# Editing an antibody Fv against the protease Prp

The target is ribosomal processing cysteine protease Prp, possibly a single domain of it: MVEITYREIRNGFELKAEGHCRYAEKGKDIACAGVSTLIVALAKTLEENENKLKIPALIIVEDGYALICAYPKKRYYKEIASAFETVKQGVSWLSEEFEKNVKKLF

The starting Fv, numbered sequentially along VH and along VL: VH: EVQLVESGGGLVQPGGSLRLSCAASGFTFSSYHMSWVRQAPGKGPEWVANIQYNGNYTHYVDSVKGRFTISRDNAKNSLYLQMNSLRAEDTAVYYCARVIVEDLYLDYWGQGTLVTVSS VL: DIQMTQSPSSLSASVGDRVTVTCRASEFIEDDLNWYQQKPGKAPKVLIYAADNLESGVPSRFSGSGSGTDFTLTISSLQPEDFATYYCQQFYNPTQTFGQGTKLEIK

Predicted starting complex, target first:
């Protein structure tokens, strides 16, 4: 089970993913690949938009743990928020399609 | 109570090296981003480098890139600045400071350690 | 880099005076401006963050205002312990910069 949390923090955004997809059946690797792809896509987007942030984004991606925090400049707040919203929508879809493997906690 | 204590400053010749240390206590060091800030005599502070709480990301002012390396050891509650190829313009008091990331400021500074680069 | 220009460079005042110092950014920095106090032989100490937020433990006689490029630190009734140098700092981009300082002296 991979659990995904999201929150709006003061002056920014936090997305966290914890846990592992258990070996249950062939094809369940799709859920883990989906979560991993969303996390990496967000991380790369923030890295390419460093000039829109007050400090470099906090990006941790490890086996069984990911944490992404961003503190956008006010003029880019909506743009960075949209990047997080895209990932939230992807996580929401995965949690519905793969409810035994992905849990949305937001 | 938060404490930050710098050490390792001294007199060094141009081209030399020094390693600064900052010992942290009174807070969960591994939860905070940290900075080095320097202040030349009679001048305002100059930010030098930042490091993320887990050490995975560093940022430097252009004038020190390639010469200075910020690092941390969270098991020892310690922050470091390795300074190589020192120049006269690196002469300053060096402070370590705690970064409040949610509000983007430096809420606690150590007392500093003096680095003098002179022939 | 964003240049921070403080004025005046020095100021003489008496206990009880209202004191105003200013900081101007070379570019629009929203409200990402902090104020620090430094006494001789001591490290800087934060007073104000994000233009107008008072740090915990800082006396209420200190206040900050401004946004965009022009910022002001005000001391409403000067006390003996307020004689120091004051620095502004922008945190609008990863390369942070400080002003050159305003020295507040006793008259």
């Amino acid at each position: 089970m991979v659990e995904i949390t999201y929150r709006e923090i003061r002056n920014g955004f936090e997305l966290k993913a914890e846990g592992h997809c258990r070996y249950a059946e062939k094809g369940k690797d799709i859920a883990c690949a989906g979560v991993s792809t969303l996390i990496v896509a967000l991380a790369k987007t923030l890295e390419e938009n460093e000039n829109k942030l007050k400090i470099p984004a906090l990006i941790i991606v490890e086996d069984g743990y990911a944490l992404i925090c961003a503190y956008p400049k006010k003029r880019y707040y909506k743009e960075i928020a949209s990047a997080f919203e895209t990932v939230k929508q992807g996580v929401s879809w995965l949690s519905e399609e793969f409810e035994k493997n992905v849990k949305k906690l937001f | 109570e938060v404490q930050l204590v710098e050490s390792g400053g001294g007199l060094v010749q141009p081209g030399g090296s020094l390693r600064l240390s900052c010992a942290a206590s009174g807070f969960t060091f591994s939860s905070y981003h940290m900075s080095w800030v320097r202040q030349a005599p009679g001048k305002g502070p100059e930010w030098v480098a930042n490091i993320q709480y887990n050490g995975n990301y560093t940022h430097y002012v252009d004038s020190v890139k390639g010469r200075f390396t910020i690092s941390r050891d969270n098991a020892k509650n310690s922050l470091y600045l390795q300074m190589n190829s020192l120049r006269a313009e690196d002469t300053a008091v060096y402070y370590c400071a705690r970064v409040i990331v949610e509000d983007l400021y430096l809420d606690y500074w150590g007392q500093g350690t003096l680095v003098t680069v002179s022939s | 880099d964003i240049q921070m220009t403080q004025s005046p460079s020095s100021l003489s005042a008496s206990v009880g005076d209202r004191v105003t110092v200013t900081c101007r950014a070379s570019e629009f920095i929203e409200d990402d401006l902090n104020w620090y106090q430094q006494k001789p032989g001591k490290a800087p100490k934060v007073l104000i963050y994000a233009a107008d937020n008072l740090e915990s433990g800082v006396p209420s006689r200190f206040s900050g205002s401004g946004s965009g490029t022009d910022f002001t630190l005000t001391i409403s009734s000067l006390q003996p312990e307020d004689f120091a140098t004051y620095y502004c700092q922008q945190f609008y981009n990863p390369t942070q910069t400080f002003g050159q300082g305003t020295k507040l002296e006793i008259k």

All structures and binding outcomes here come from computed predictions rather than measurements.

## CDR-L3 and neighboring CDR-H3

Trial 1. What happens when VL asparagine 93 goes to glycine and VL proline 94 to alanine, both in CDR-L3?

Result: Predicted affinity decreases, so the starting design remains the baseline, the best design so far. VL Asn93 originally grazes target Lys54 and Lys73, while VL Pro94 rests against target Pro56. The variant cannot be placed reliably on the target. Both edits allow more backbone freedom, but this trial cannot separate their effects.

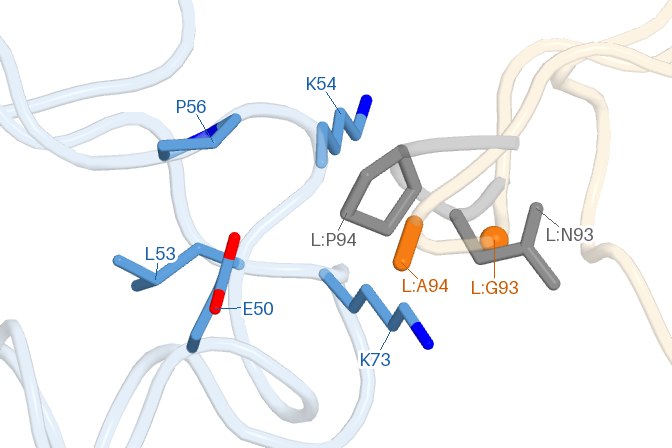
VL asparagine 93 to glycine and proline 94 to alanine near target Lys54, Pro56 and Lys73, with old side chains gray, new ones orange and target residues blue. Here and below, any dashes link polar atoms that lie close in one sampled model; a bond that most other predictions lack is treated as absent in the text.

Trial 2. How does VL tyrosine 92 to glutamate, in the same loop, fare?

Result: The variant is predicted to bind worse and is set aside. VL Tyr92 lies against target Lys73. Glutamate could in principle pair with that lysine, but it gives up the aromatic surface, and no dependable structure shows what it does here.

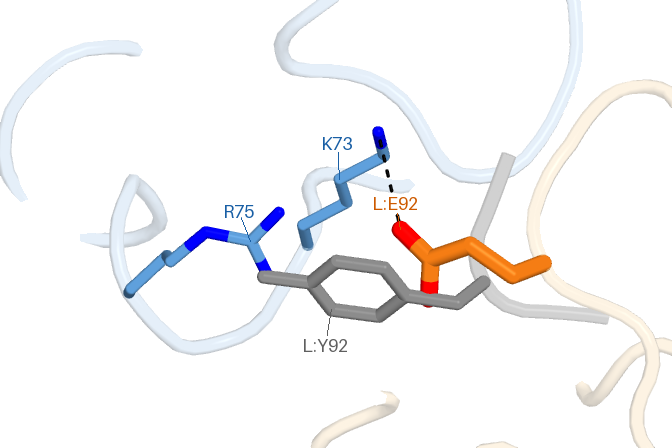
VL tyrosine 92 to glutamate beside target Lys73 and Arg75.

Trial 3. What about two larger side chains, VH leucine 104 to tryptophan in CDR-H3 and VL asparagine 93 to tyrosine?

Result: Predicted binding is weaker, and neither edit is kept. VH Leu104 packs against target Lys54 and Ile55, and VL Asn93 brushes the same lysine. Two bulky rings may crowd this stretch, although the variant's binding geometry is too uncertain to confirm that.

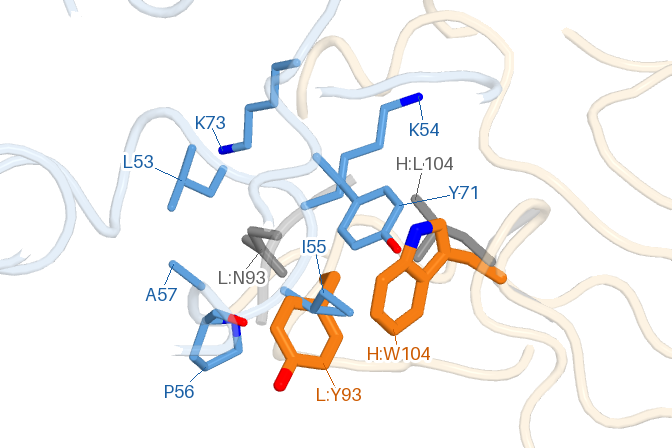
VH leucine 104 to tryptophan and VL asparagine 93 to tyrosine, overlaid on the earlier design's pose near target Lys54, Ile55 and Lys73.

Trial 4. What does VL asparagine 93 to glycine do alone?

Result: It is expected to hurt binding and is dropped. The light contacts of VL Asn93 with target Lys54 and Lys73 hardly explain this, and the variant has no trustworthy pose. Glycine may loosen the loop, or the asparagine side chain may contribute more than its contacts suggest.

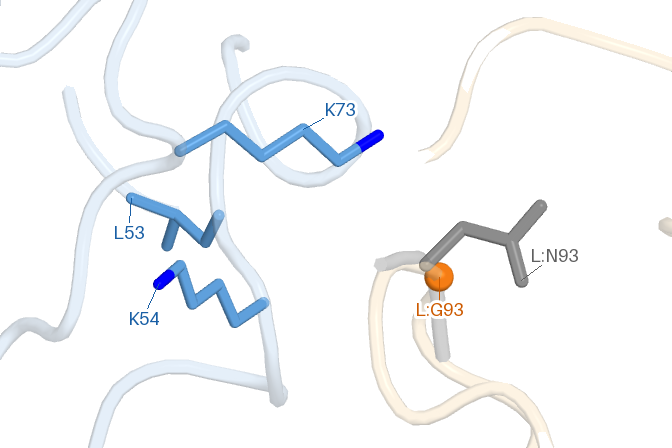
VL asparagine 93 to glycine near target Leu53, Lys54 and Lys73.

Trial 5. What if VL tyrosine 92 to alanine accompanies VL asparagine 93 to glycine?

Result: Predicted affinity decreases, leaving the baseline unchanged. The pair removes both the ring that meets target Lys73 and the amide beside it. New contacts cannot be assigned with confidence, and because the glycine is unfavorable alone, the alanine's share is unknown.

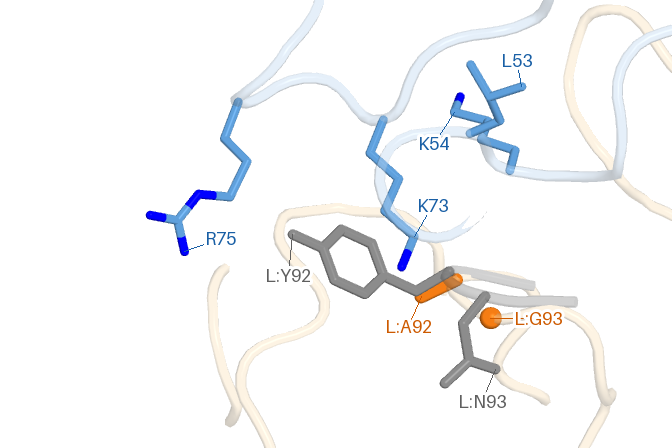
VL tyrosine 92 to alanine and asparagine 93 to glycine near target Lys54, Lys73 and Arg75.

Trial 6. What does VL proline 94 to alanine do alone?

Result: Predicted binding is about the same, and the baseline keeps proline. Packing against target Pro56 gives way to a hydrogen bond between the backbones of VL Ala94 and target Lys54, perhaps an even trade. Together with trial 4, this points to the glycine as the likely liability in trial 1.

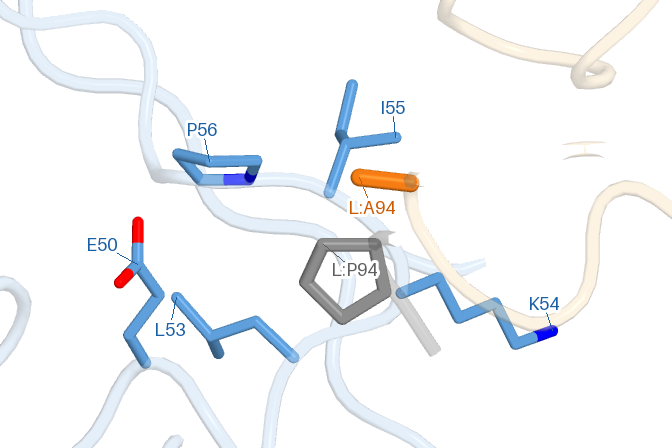
VL proline 94 to alanine near target Lys54, Ile55 and Pro56.

## The target's nonpolar stretch and nearby lysines

Trial 7. How does binding respond to VH histidine 33 to tyrosine, in CDR-H1?

Result: Predicted affinity increases, and this becomes the baseline. VH His33 scarcely reaches target Ile55 and Leu58, whereas tyrosine packs against both. Its larger ring plausibly covers these nonpolar side chains better.

Other contacts shift too. VH Tyr57 moves from target Pro56 to Ile59, and VL Tyr92 gains contact with target Lys54. VH Leu104 leaves target Ile55, and VL Asp31 loses its salt bridge to target Lys74.

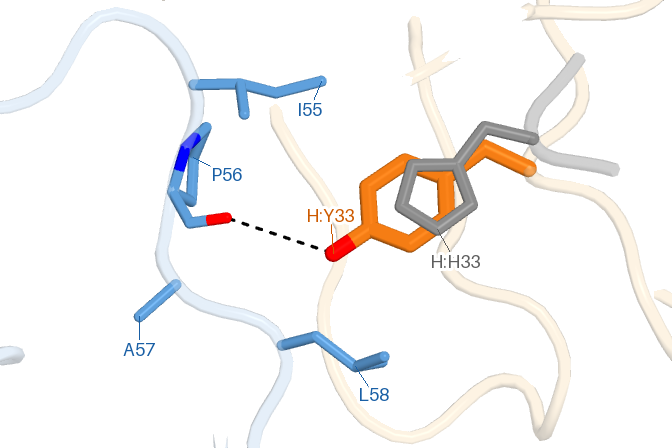
VH histidine 33 to tyrosine beside target Ile55, Pro56 and Leu58.

Trial 8. What follows from VH tyrosine 57 to aspartate in CDR-H2, with VL glutamate 30 to aspartate in CDR-L1?

Result: Predicted binding is far weaker, and both edits are discarded. In the baseline, VH Tyr57 hydrogen-bonds to target Glu47 and rests on Ile59. VL Glu30 forms a salt bridge with target Lys54, packs against Lys74 and hydrogen-bonds to its backbone.

No reliable complex emerges for the variant. Aspartate at VH 57 may be repelled by target Glu47, and the shorter acid at VL 30 may miss its partners. Either or both could account for the loss.

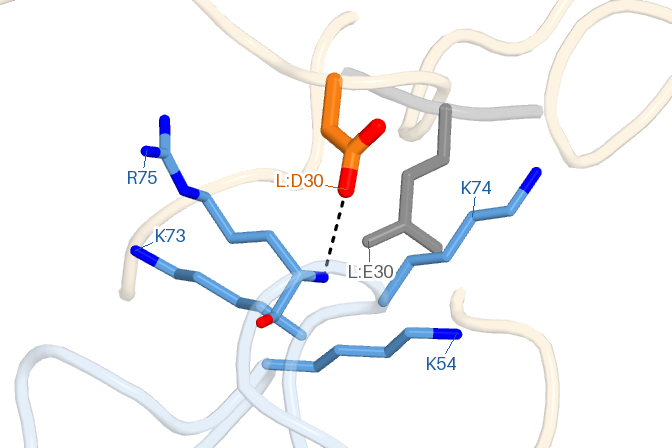
VL glutamate 30 to aspartate near target Lys54, Lys74 and Arg75.

Trial 9. What happens with VH leucine 104 to valine and VL tyrosine 92 to glutamate together?

Result: The pair is predicted to bind better, and both edits enter the baseline. VH Val104 keeps leucine's contact with target Lys54. VL Glu92 gives up tyrosine's packing on that lysine but still lies along target Lys73, and adds salt bridges to Lys73 and Arg75.

Elsewhere, VH Tyr57 returns from target Ile59 to Pro56, VH Glu102 gains packing on target Tyr71, and VH Asp103 gains a hydrogen bond to target Asn11. Charge pairing is a tempting explanation, but the same glutamate was unfavorable in trial 2. Any benefit from it seems to depend on VH Tyr33, VH Val104 or both.

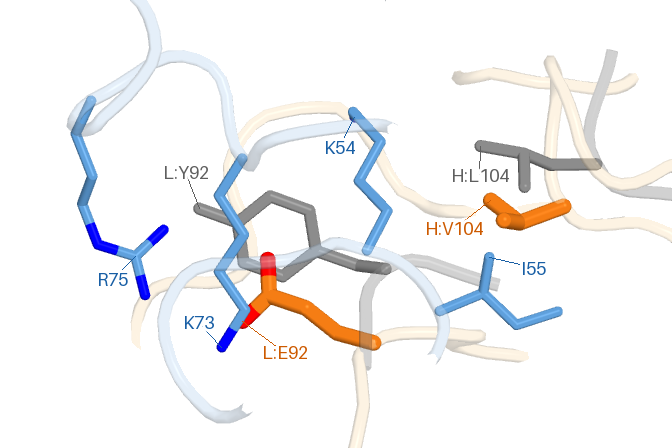
VL tyrosine 92 to glutamate and VH leucine 104 to valine among target Lys54, Ile55, Lys73 and Arg75.

## CDR-H3 and its surrounding loops

Trial 10. How do VH tyrosine 33 to tryptophan and, in CDR-H3, VH aspartate 103 to glutamate fare?

Result: Together they are expected to hurt binding, so the baseline stands. VH Trp33 keeps the contact with target Ile55 and adds Pro56. VH Glu103 preserves the salt bridge to target Arg10 and the hydrogen bond to Asn11. VL Asp31 loses a salt bridge to target Lys54, but the contacts at the edited sites do not explain the decline.

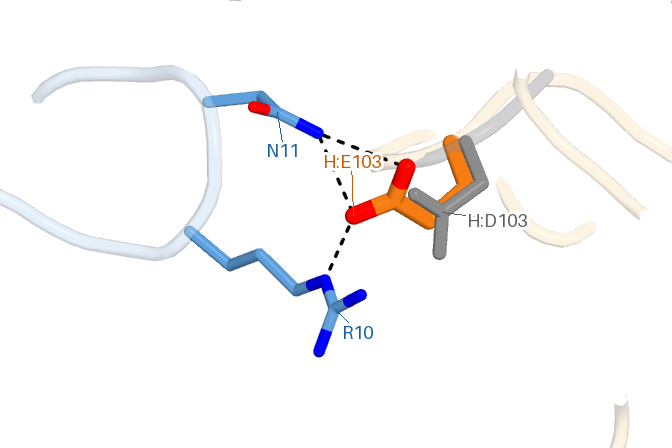
VH aspartate 103 to glutamate beside target Arg10 and Asn11.

Trial 11. What about VH glutamate 102 to aspartate in CDR-H3, with VL aspartate 31 to asparagine in CDR-L1?

Result: Predicted affinity decreases, and neither edit carries forward. VH Asp102 retains the contact with target Tyr71 and the backbone hydrogen bond to Asn11, while trading packing on Arg10 for a salt bridge. VL Asp31 pairs with target Lys54 and Lys74, but neutral asparagine only skims Lys74. VL Asn93 also loses its backbone hydrogen bond with target Lys54. The missing charge is a plausible cause, though it is not tested alone.

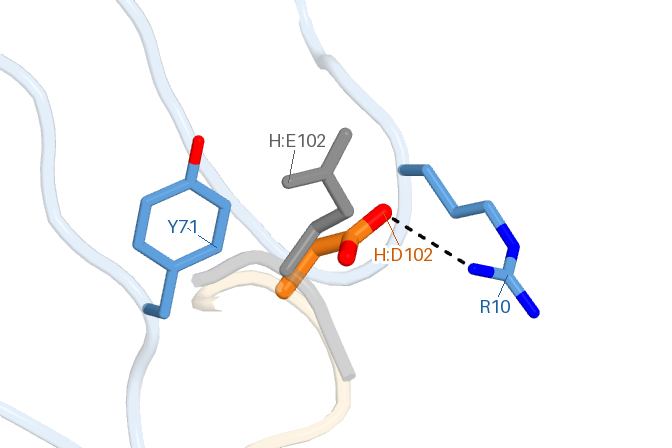
VH glutamate 102 to aspartate near target Arg10 and Tyr71.

Trial 12. What comes of VH valine 101 to phenylalanine in CDR-H3, plus VL asparagine 93 to serine?

Result: This variant is predicted to bind far worse and is dropped. VH Val101 sits against target Ile55 and Tyr71. In this baseline, VL Asn93 packs along target Lys54, Ile55 and Pro56, hydrogen-bonds to the Glu50 backbone, and uses its own backbone to bond with Lys54 and Lys73. Phenylalanine may be too large, or serine too short to support that network. With the variant's placement uncertain, both remain inferences.

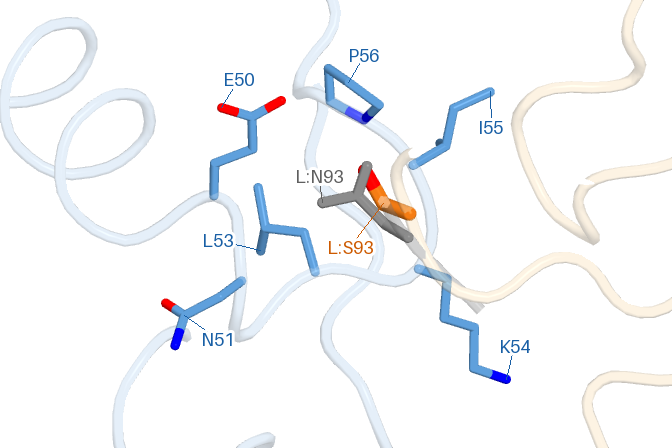
VL asparagine 93 to serine near target Glu50, Lys54, Ile55 and Pro56.

Trial 13. What does returning VH valine 104 to leucine do?

Result: Predicted binding is weaker, so valine stays. Leucine touches target Ile55 as well as Lys54. VH Tyr57 gains a hydrogen bond to target Glu47, while VL Asn93 gains one to the target Leu53 backbone and loses one to Lys73. This single edit shows that valine is favored in this background, even though leucine reaches further. Perhaps the smaller side chain lets neighboring loops settle better.

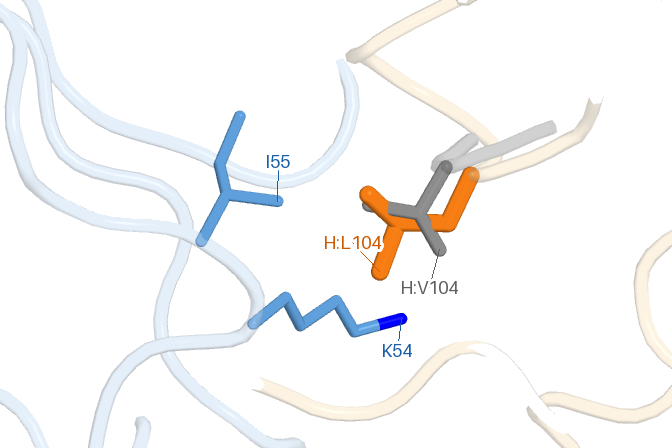
VH valine 104 to leucine beside target Lys54 and Ile55.

## Around target Pro56 and Leu58

Trial 14. How does VL proline 94 to alanine behave in the current baseline?

Result: Predicted affinity is essentially unchanged, and proline is retained. VL Pro94 now has no consistent target contact, while alanine meets target Pro56. VL Asn93 gains a hydrogen bond to target Lys73 but loses its bond to the Glu50 backbone and its packing on Lys54. VL Asp31 loses its salt bridge to target Lys54. Gains and losses may roughly cancel.

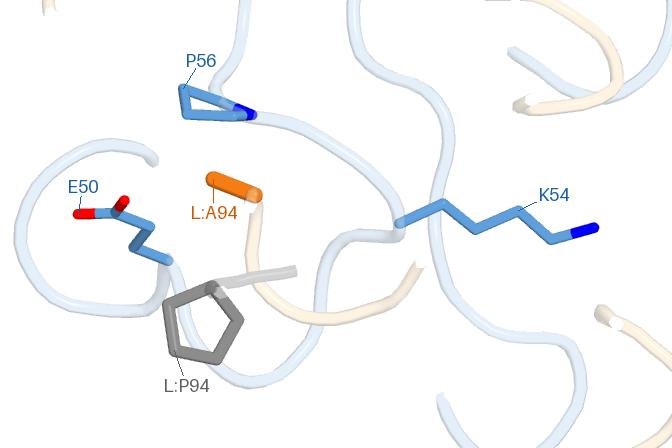
VL proline 94 to alanine near target Glu50, Lys54 and Pro56.

Trial 15. What is the effect of VH tyrosine 53 to proline, in CDR-H2?

Result: Predicted binding is stronger, and the edit joins the baseline. Proline packs against target Leu58 just as tyrosine does, and neighboring VH Asn54 gains contact with target Ile60. Proline's restricted backbone may hold the loop in a shape suited to this nonpolar strand. The salt bridge from VL Asp31 to target Lys54 is lost here too, so it appears dispensable.

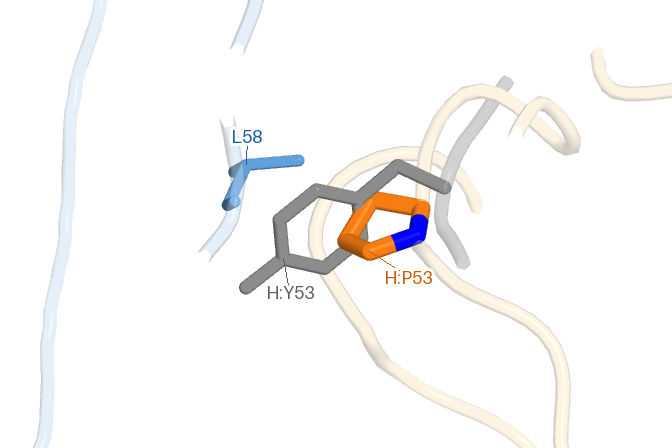
VH tyrosine 53 to proline beside target Leu58.

## The whole interface

The best design overall: VH: EVQLVESGGGLVQPGGSLRLSCAASGFTFSSYYMSWVRQAPGKGPEWVANIQPNGNYTHYVDSVKGRFTISRDNAKNSLYLQMNSLRAEDTAVYYCARVIVEDVYLDYWGQGTLVTVSS VL: DIQMTQSPSSLSASVGDRVTVTCRASEFIEDDLNWYQQKPGKAPKVLIYAADNLESGVPSRFSGSGSGTDFTLTISSLQPEDFATYYCQQFENPTQTFGQGTKLEIK

It carries VH histidine 33 to tyrosine, VH tyrosine 53 to proline, VH leucine 104 to valine and VL tyrosine 92 to glutamate. It is predicted to bind far better than the start, with moderate confidence in the modelled interface.

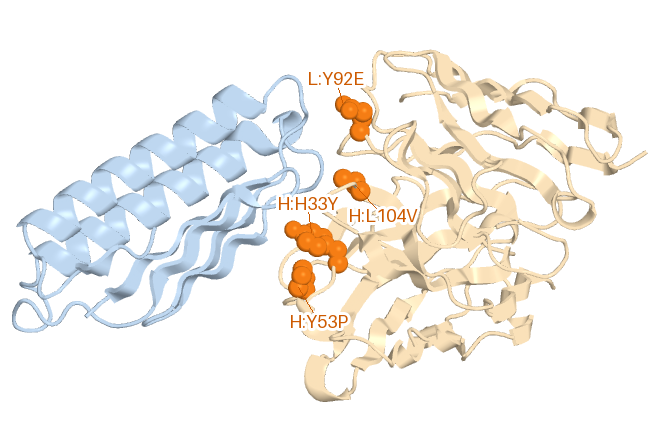
The final complex, with the target pale blue, the binder pale orange and side chains that differ from the start as orange spheres.

The predictions favor closely fitted cover for target Ile55, Leu58 and Ile60, supplied by VH Tyr33, Val101, Pro53 and Asn54. VH Gln52 and Tyr57 add hydrogen bonds and packing alongside. At VH 104, compact valine is preferred to leucine against target Lys54, and at VL 93, asparagine provides packing and bonds to the target backbone.

Around this core, the favored design meets positive charges with acids. VH Asp103 pairs with target Arg10, while VL Glu30, Asp31, Asp32 and Glu92 serve target Lys54, Lys73, Lys74 and Arg75. VL Glu92 is favored only in combination with other edits.

The predictions tolerate alanine at VL 94 but disfavor glycine at VL 93. With less certainty, because the edits come in pairs, they also argue against tryptophan at VH 33 or 104, phenylalanine at VH 101, aspartate at VH 57, serine or tyrosine at VL 93, and changing the length or charge of the acids at VH 102, VH 103, VL 30 and VL 31.